The binder covers a patch of mostly helical surface, along with a neighbouring loop and strand residues, on a RelE/ParE family toxin from an alphaproteobacterial type II toxin-antitoxin system. It is a nanobody, numbered sequentially along its chain rather than by an antibody scheme. Every structure and binding effect described here is a computed prediction, not a measurement.

Target: MATVVFTPAAEREVDDLHAWISQRAGERIADAFVERIVSYCLGFSTFPERGRKRDDLLPGLRTIGFERRVTIAFVIDGDLVSIEGVFYGGRDFERKTSVNE

Starting nanobody: EVQLQASGGGFVQPGGSLRLSCAASGATSNDYVMGWFRQAPGKEREFVSAIRLDRDYFHYYADSVKGRFTISRDNSKNTVYLQMNSLRAEDTATYYCAWADDFLLLLEGAYWGQGTQVTVSS

Each candidate makes its swaps in the current lead, initially this starting nanobody, and is compared with it. Swapped residues always belong to the binder.

## Candidate 1

Q: Leu105 in CDR3 only grazes target Arg69 and Tyr88. What does Leu105→Glu do?

A: It ranks better and becomes the current lead. Glu105 forms a salt bridge with target Arg69, whose backbone also gains a hydrogen bond from binder Asp102, while binder Phe58 stops packing on target Arg36. An acid probably suits this positive neighbourhood better than an underused hydrophobic side chain.

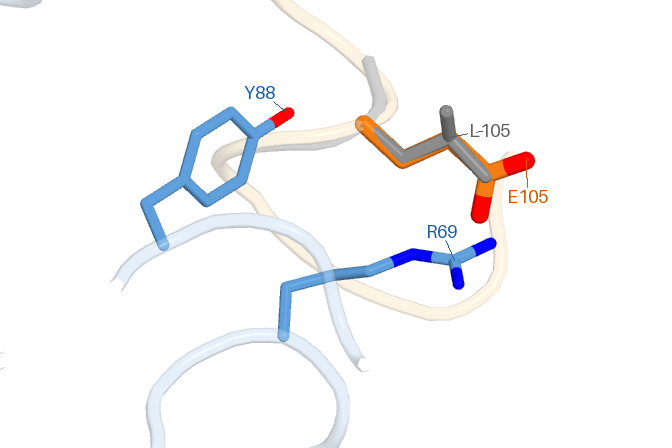
Leu105→Glu beside target Arg69 and Tyr88, with the old side chain gray, the new one orange and target residues blue. Each close-up shows one of several predicted models, with close polar atoms joined by dashes; the text goes by what most predictions agree on, which may be fewer bonds.

## Candidate 2

Q: Arg52 in CDR2 pairs with target Glu67. In CDR3, Asp102 makes a salt bridge and backbone hydrogen bond with target Arg69, and Phe103 rests on target Ile29 and Phe33. How does Arg52→His/Asp102→Tyr/Phe103→Lys fare?

A: It ranks far worse, with no reliable placement on the target. Putting charged lysine against a hydrophobic patch is a plausible cause, though the swaps cannot be separated.

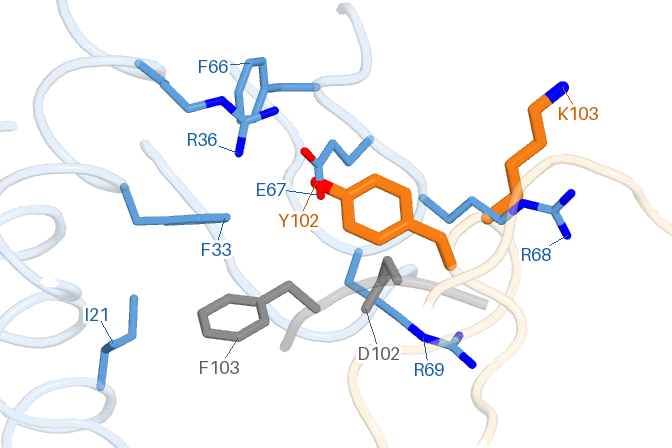
Asp102→Tyr/Phe103→Lys overlaid on the earlier pose, near target Phe33, Glu67, Arg68 and Arg69.

## Candidate 3

Q: Leu104 in CDR3 nestles among target Leu17, Ile21, Phe33 and Tyr88. What follows from Leu104→Thr?

A: This single swap is expected to hurt greatly, and no dependable pose emerges. Threonine is shorter, partly polar and branched near the backbone, so it probably fills this hydrophobic pocket poorly.

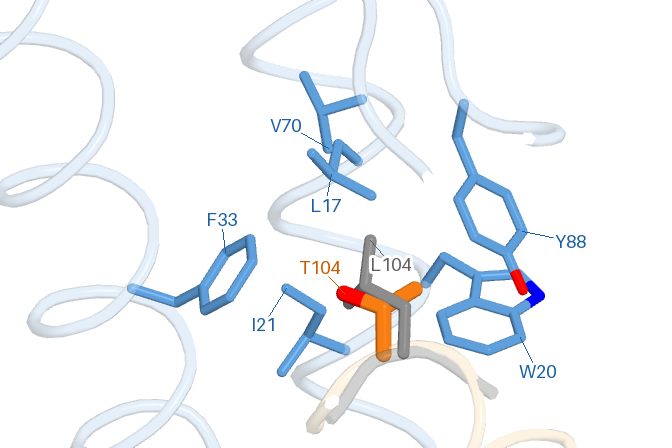
Leu104→Thr overlaid on the earlier pose, among target Leu17, Ile21, Phe33 and Tyr88.

## Candidate 4

Q: Beside Leu104 in its pocket, CDR3's Leu107 lies against target Trp20, Ile21, Arg24 and Ala25. What about Leu104→Ile/Leu107→Met?

A: The pair ranks far worse and has no convincing pose. Both residues remain hydrophobic, suggesting that shape matters at one or both sites.

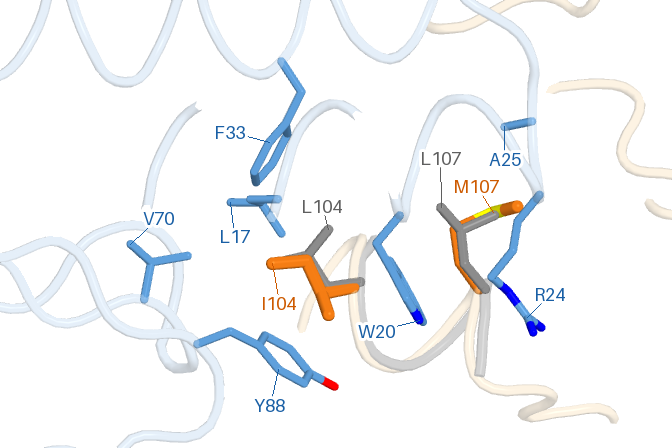
Leu104→Ile/Leu107→Met with target Leu17, Trp20, Arg24, Ala25, Phe33 and Tyr88.

## Candidate 5

Q: Ser29 in CDR1 has no lasting target contact, and Glu105 pairs with target Arg69. Where does Ser29→Phe/Glu105→Leu rank?

A: It ranks worse. Phe29 finds no steady partner, Leu105 merely brushes the target, and both the salt bridge and binder Asp102's hydrogen bond disappear. This mirrors candidate 1, making the lost glutamate the likely cause.

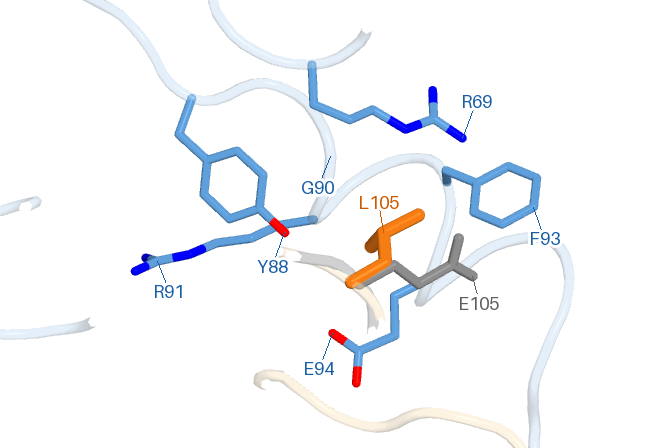
Glu105→Leu near target Arg69 and Tyr88, with the old binder overlaid on the new pose.

## Candidate 6

Q: Asp56 in CDR2 has no steady partner, while CDR3's Asp101 and Asp102 form salt bridges with target Arg68 and Arg69, respectively. What is predicted for Asp56→Ser/Asp101→Glu/Asp102→Ser?

A: A far worse ranking, without a trustworthy pose. The combination removes negative charge from a binder facing an arginine-rich surface, but the old contacts do not identify a culprit.

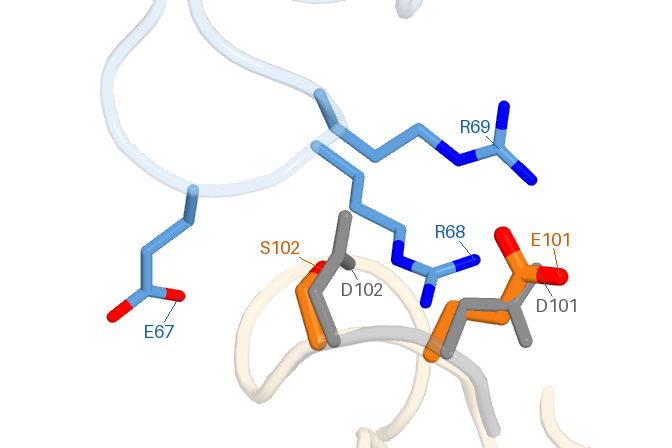
Asp101→Glu/Asp102→Ser overlaid on the earlier pose, beside target Glu67, Arg68 and Arg69.

## Candidate 7

Q: Asp31 in CDR1 skims target Arg68, and Phe103 covers target Ile29 and Phe33. How does Asp31→Asn/Phe103→Pro compare?

A: It is expected to hurt badly, leaving the binder's position uncertain. Proline removes the aromatic ring and constrains the backbone, so it is the likelier cause, though it is not tested alone.

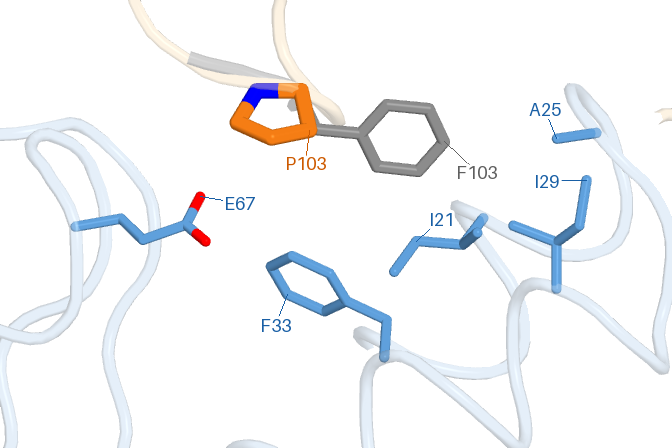
Phe103→Pro overlaid on the earlier pose, near target Ile21, Ala25, Ile29 and Phe33.

## Candidate 8

Q: Arg52 pairs with target Glu67. Glu108 in CDR3 touches target Trp20 and Tyr88, hydrogen-bonding to the latter. What comes of Arg52→His/Glu108→Arg?

A: The candidate ranks far worse, and its docking is unresolved. Reversing the charge at 108 may disrupt the hydrogen bond and repel nearby target arginines, but His52 could also contribute.

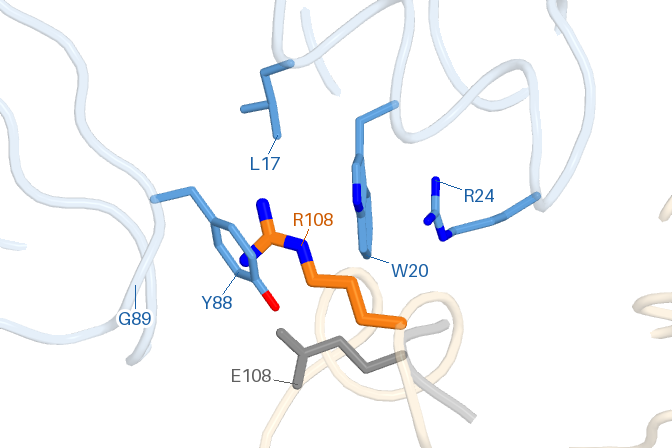
Glu108→Arg overlaid on the earlier pose, near target Trp20, Arg24 and Tyr88.

## Candidate 9

Q: Leu53 in CDR2 makes no steady contact, Asp102 engages target Arg69, and Glu108 meets target Trp20 and Tyr88. What does Leu53→Trp/Asp102→Ser/Glu108→Arg do?

A: It too ranks far worse, with no credible pose. Sharing Arg108 with candidate 8 strengthens suspicion of that swap without isolating it.

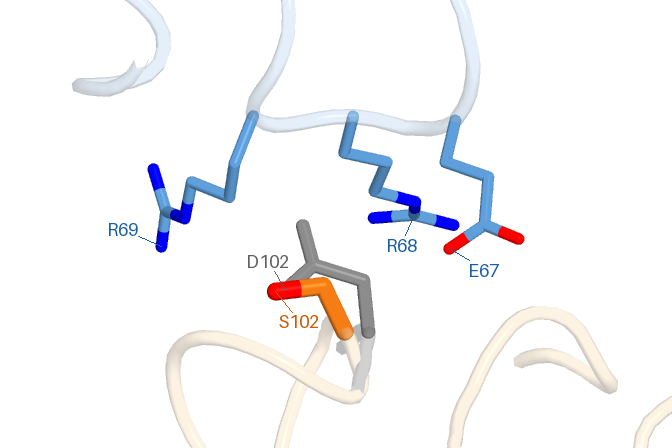
Asp102→Ser overlaid on the earlier pose, beside target Glu67, Arg68 and Arg69.

## Candidate 10

Q: Leu104 fills the hydrophobic pocket, and Leu107 lies along the target helix bearing Trp20. How does Leu104→Val/Leu107→Trp fare?

A: A large loss in binding is predicted, and no pose is well supported. Valine may leave a gap, tryptophan may crowd the helix, or both.

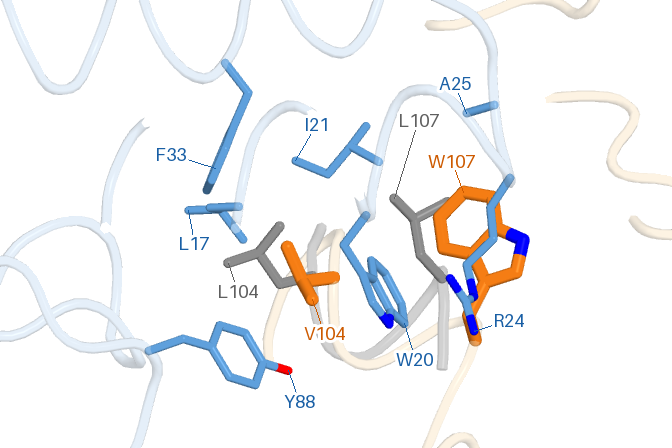
Leu104→Val/Leu107→Trp among target Leu17, Trp20, Ile21, Arg24, Phe33 and Tyr88.

## Candidate 11

Q: Asp101 rests against target Arg68 and forms a salt bridge with it. What is the effect of Asp101→Pro?

A: It is expected to hurt. Proline still touches Arg68 but cannot pair with its charge. Binder Phe58 regains target Arg36, while binder Leu107 loses target Ile21. The missing salt bridge probably matters, as may the stiffer backbone.

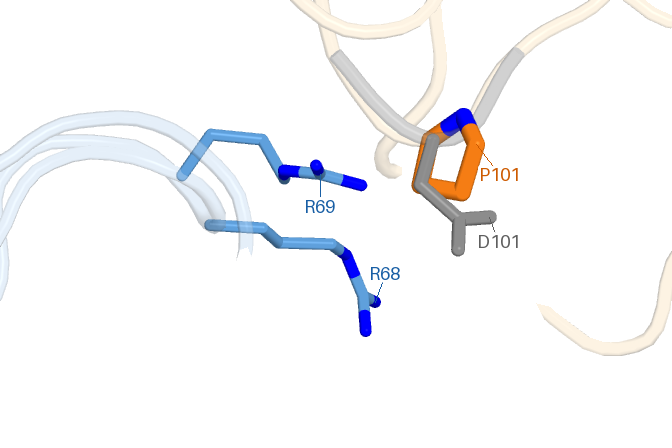
Asp101→Pro beside target Arg68 and Arg69.

## Candidate 12

Q: Phe58 in CDR2 lightly touches target Arg36 and Glu67, while Leu104 occupies its pocket. Where does Phe58→Lys/Leu104→Val land?

A: It ranks far worse and cannot be placed with confidence. Valine again may underfill the pocket, although lysine near target Arg36 could add repulsion.

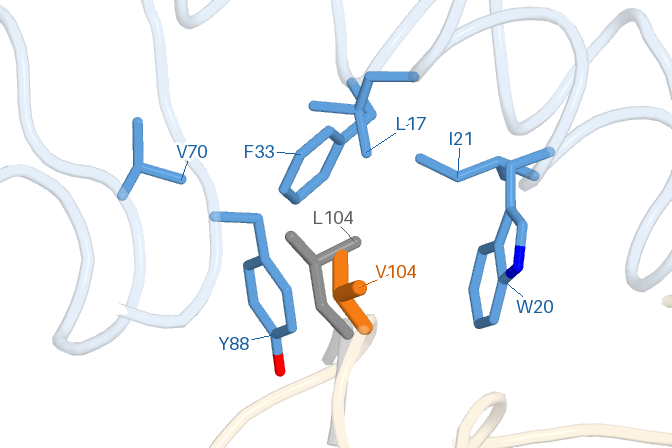
Leu104→Val among target Leu17, Ile21, Phe33, Val70 and Tyr88.

## Candidate 13

Q: Neither Gly109 nor Ala110 in CDR3 steadily touches the target. What happens with Gly109→Glu/Ala110→Pro?

A: The pair ranks better and becomes the current lead. Neither new residue makes a steady contact, but binder Leu104 gains target Arg69 and binder Leu107 loses target Ile21. These shifts do not clearly explain the gain; a stiffer loop or added negative charge might.

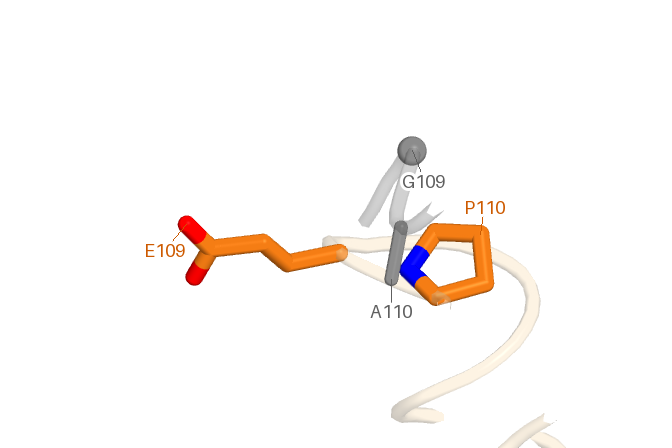
Gly109→Glu/Ala110→Pro, with no target residue close enough to be drawn.

## Candidate 14

Q: Phe103 covers target Ile29 and Phe33, and Leu104 now touches target Arg69 as well as its pocket. What about Phe103→Leu/Leu104→Ile?

A: These swaps are expected to hurt greatly, and no reliable pose remains. Losing the ring or moving the leucine's branch point may spoil a close fit.

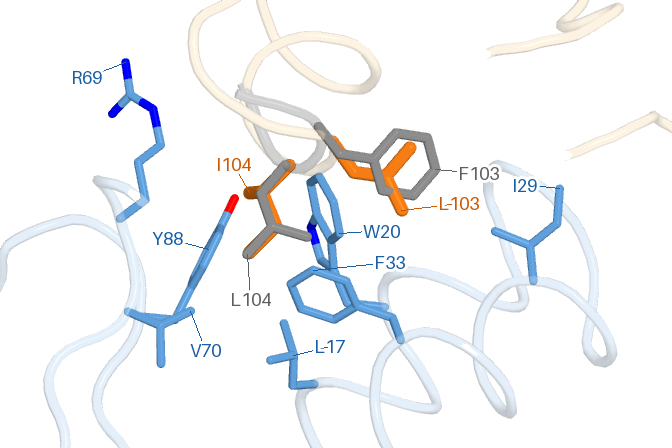
Phe103→Leu/Leu104→Ile among target Leu17, Ile29, Phe33, Arg69 and Tyr88.

## Candidate 15

Q: Asp101 pairs with target Arg68, and Leu104 sits against target Leu17, Ile21, Phe33, Arg69 and Tyr88. How does Asp101→Tyr/Leu104→Tyr compare?

A: It ranks far worse, with the binding geometry unsettled. Tyrosine cannot make the salt bridge at 101 and may be too bulky at 104.

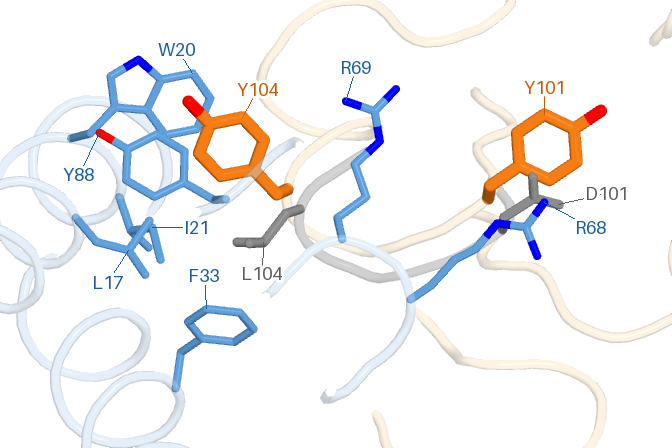
Asp101→Tyr/Leu104→Tyr near target Leu17, Ile21, Phe33, Arg68 and Tyr88.

## Candidate 16

Q: Arg52 pairs with target Glu67 but also lies near like-charged target Arg36. Phe58 grazes both, and Asp101 pairs with target Arg68. What does Arg52→Ser/Phe58→Ile/Asp101→Glu do?

A: It is expected to help and becomes the current lead. Ser52 and Ile58 make no steady contacts, Glu101 keeps the salt bridge, and binder Asp102 loses its backbone hydrogen bond to target Arg69. Relieved repulsion or glutamate's longer reach may contribute, but no swap earns the credit alone. Arg52's salt bridge appears dispensable here.

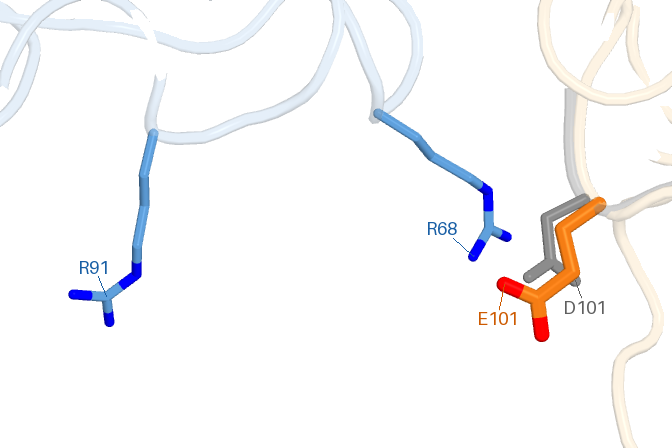
Asp101→Glu with target Arg68 and Arg91.

## Candidate 17

Q: Tyr57 in CDR2 and Glu109 lack steady contacts, while Asp102 now simply rests on target Arg68 and Arg69. What follows from Tyr57→Gly/Asp102→Ser/Glu109→Tyr?

A: It ranks about the same, so the current lead stays. Ser102 keeps only the Arg68 contact, and Gly57 and Tyr109 find no steady partner. Asp102 seems replaceable in this setting, so its loss need not explain candidates 6 and 9.

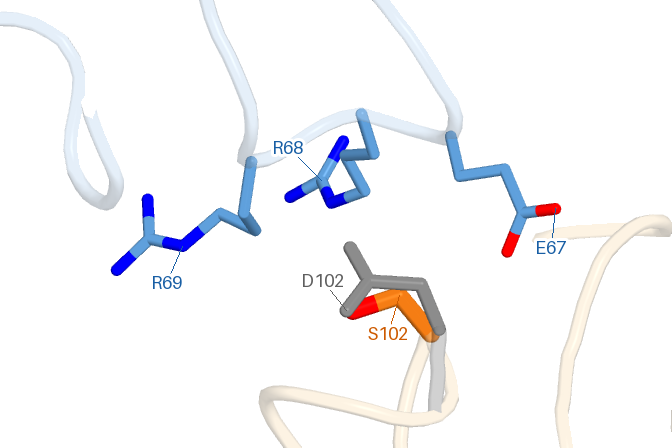
Asp102→Ser beside target Glu67, Arg68 and Arg69.

## The resulting design

Candidate 16 is the best overall, carrying Arg52→Ser/Phe58→Ile/Asp101→Glu/Leu105→Glu/Gly109→Glu/Ala110→Pro. It ranks far better than the start, and its predicted interface is moderately confident.

Final nanobody: EVQLQASGGGFVQPGGSLRLSCAASGATSNDYVMGWFRQAPGKEREFVSAISLDRDYIHYYADSVKGRFTISRDNSKNTVYLQMNSLRAEDTATYYCAWAEDFLELLEEPYWGQGTQVTVSS

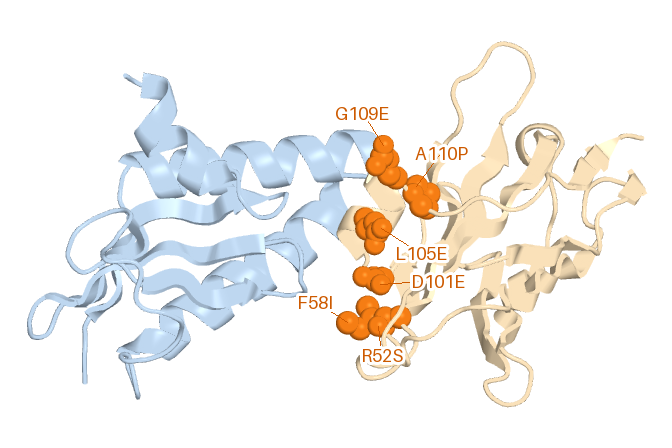
The final complex, with the target pale blue, the binder pale orange and side chains that differ from the start as orange spheres.

## What this target wants

The predictions favor a closely fitted hydrophobic core in the binder's CDR3: Phe103 on target Ile29 and Phe33, Leu104 among target Leu17, Ile21, Phe33 and Tyr88, and Leu107 along target Trp20, Arg24 and Ala25. Every candidate altering this core ranks far worse, even with conservative swaps, although only Leu104→Thr is tested alone.

Around the core, they favor acids facing the target's arginines. Binder Glu101 pairs with target Arg68, and Glu105 lies against target Arg69, though as packing rather than a salt bridge in the final model. Binder Glu108 rests on target Trp20. Positions 52, 58 and 102 seem more adaptable, and the Glu109/Pro110 pair is expected to help without steady contact.

Other contacts come from binder residues that are never swapped. Arg55 pairs with target Glu67, while in the framework Phe47 and Tyr60 cover target Ile29, and Tyr61 and Asp63 engage target Arg28.

The predictions argue against reshaping the core or replacing the acids at 101 and 105 with nonpolar residues. More tentatively, they disfavor arginine at 108 and histidine at 52, both seen only in combinations.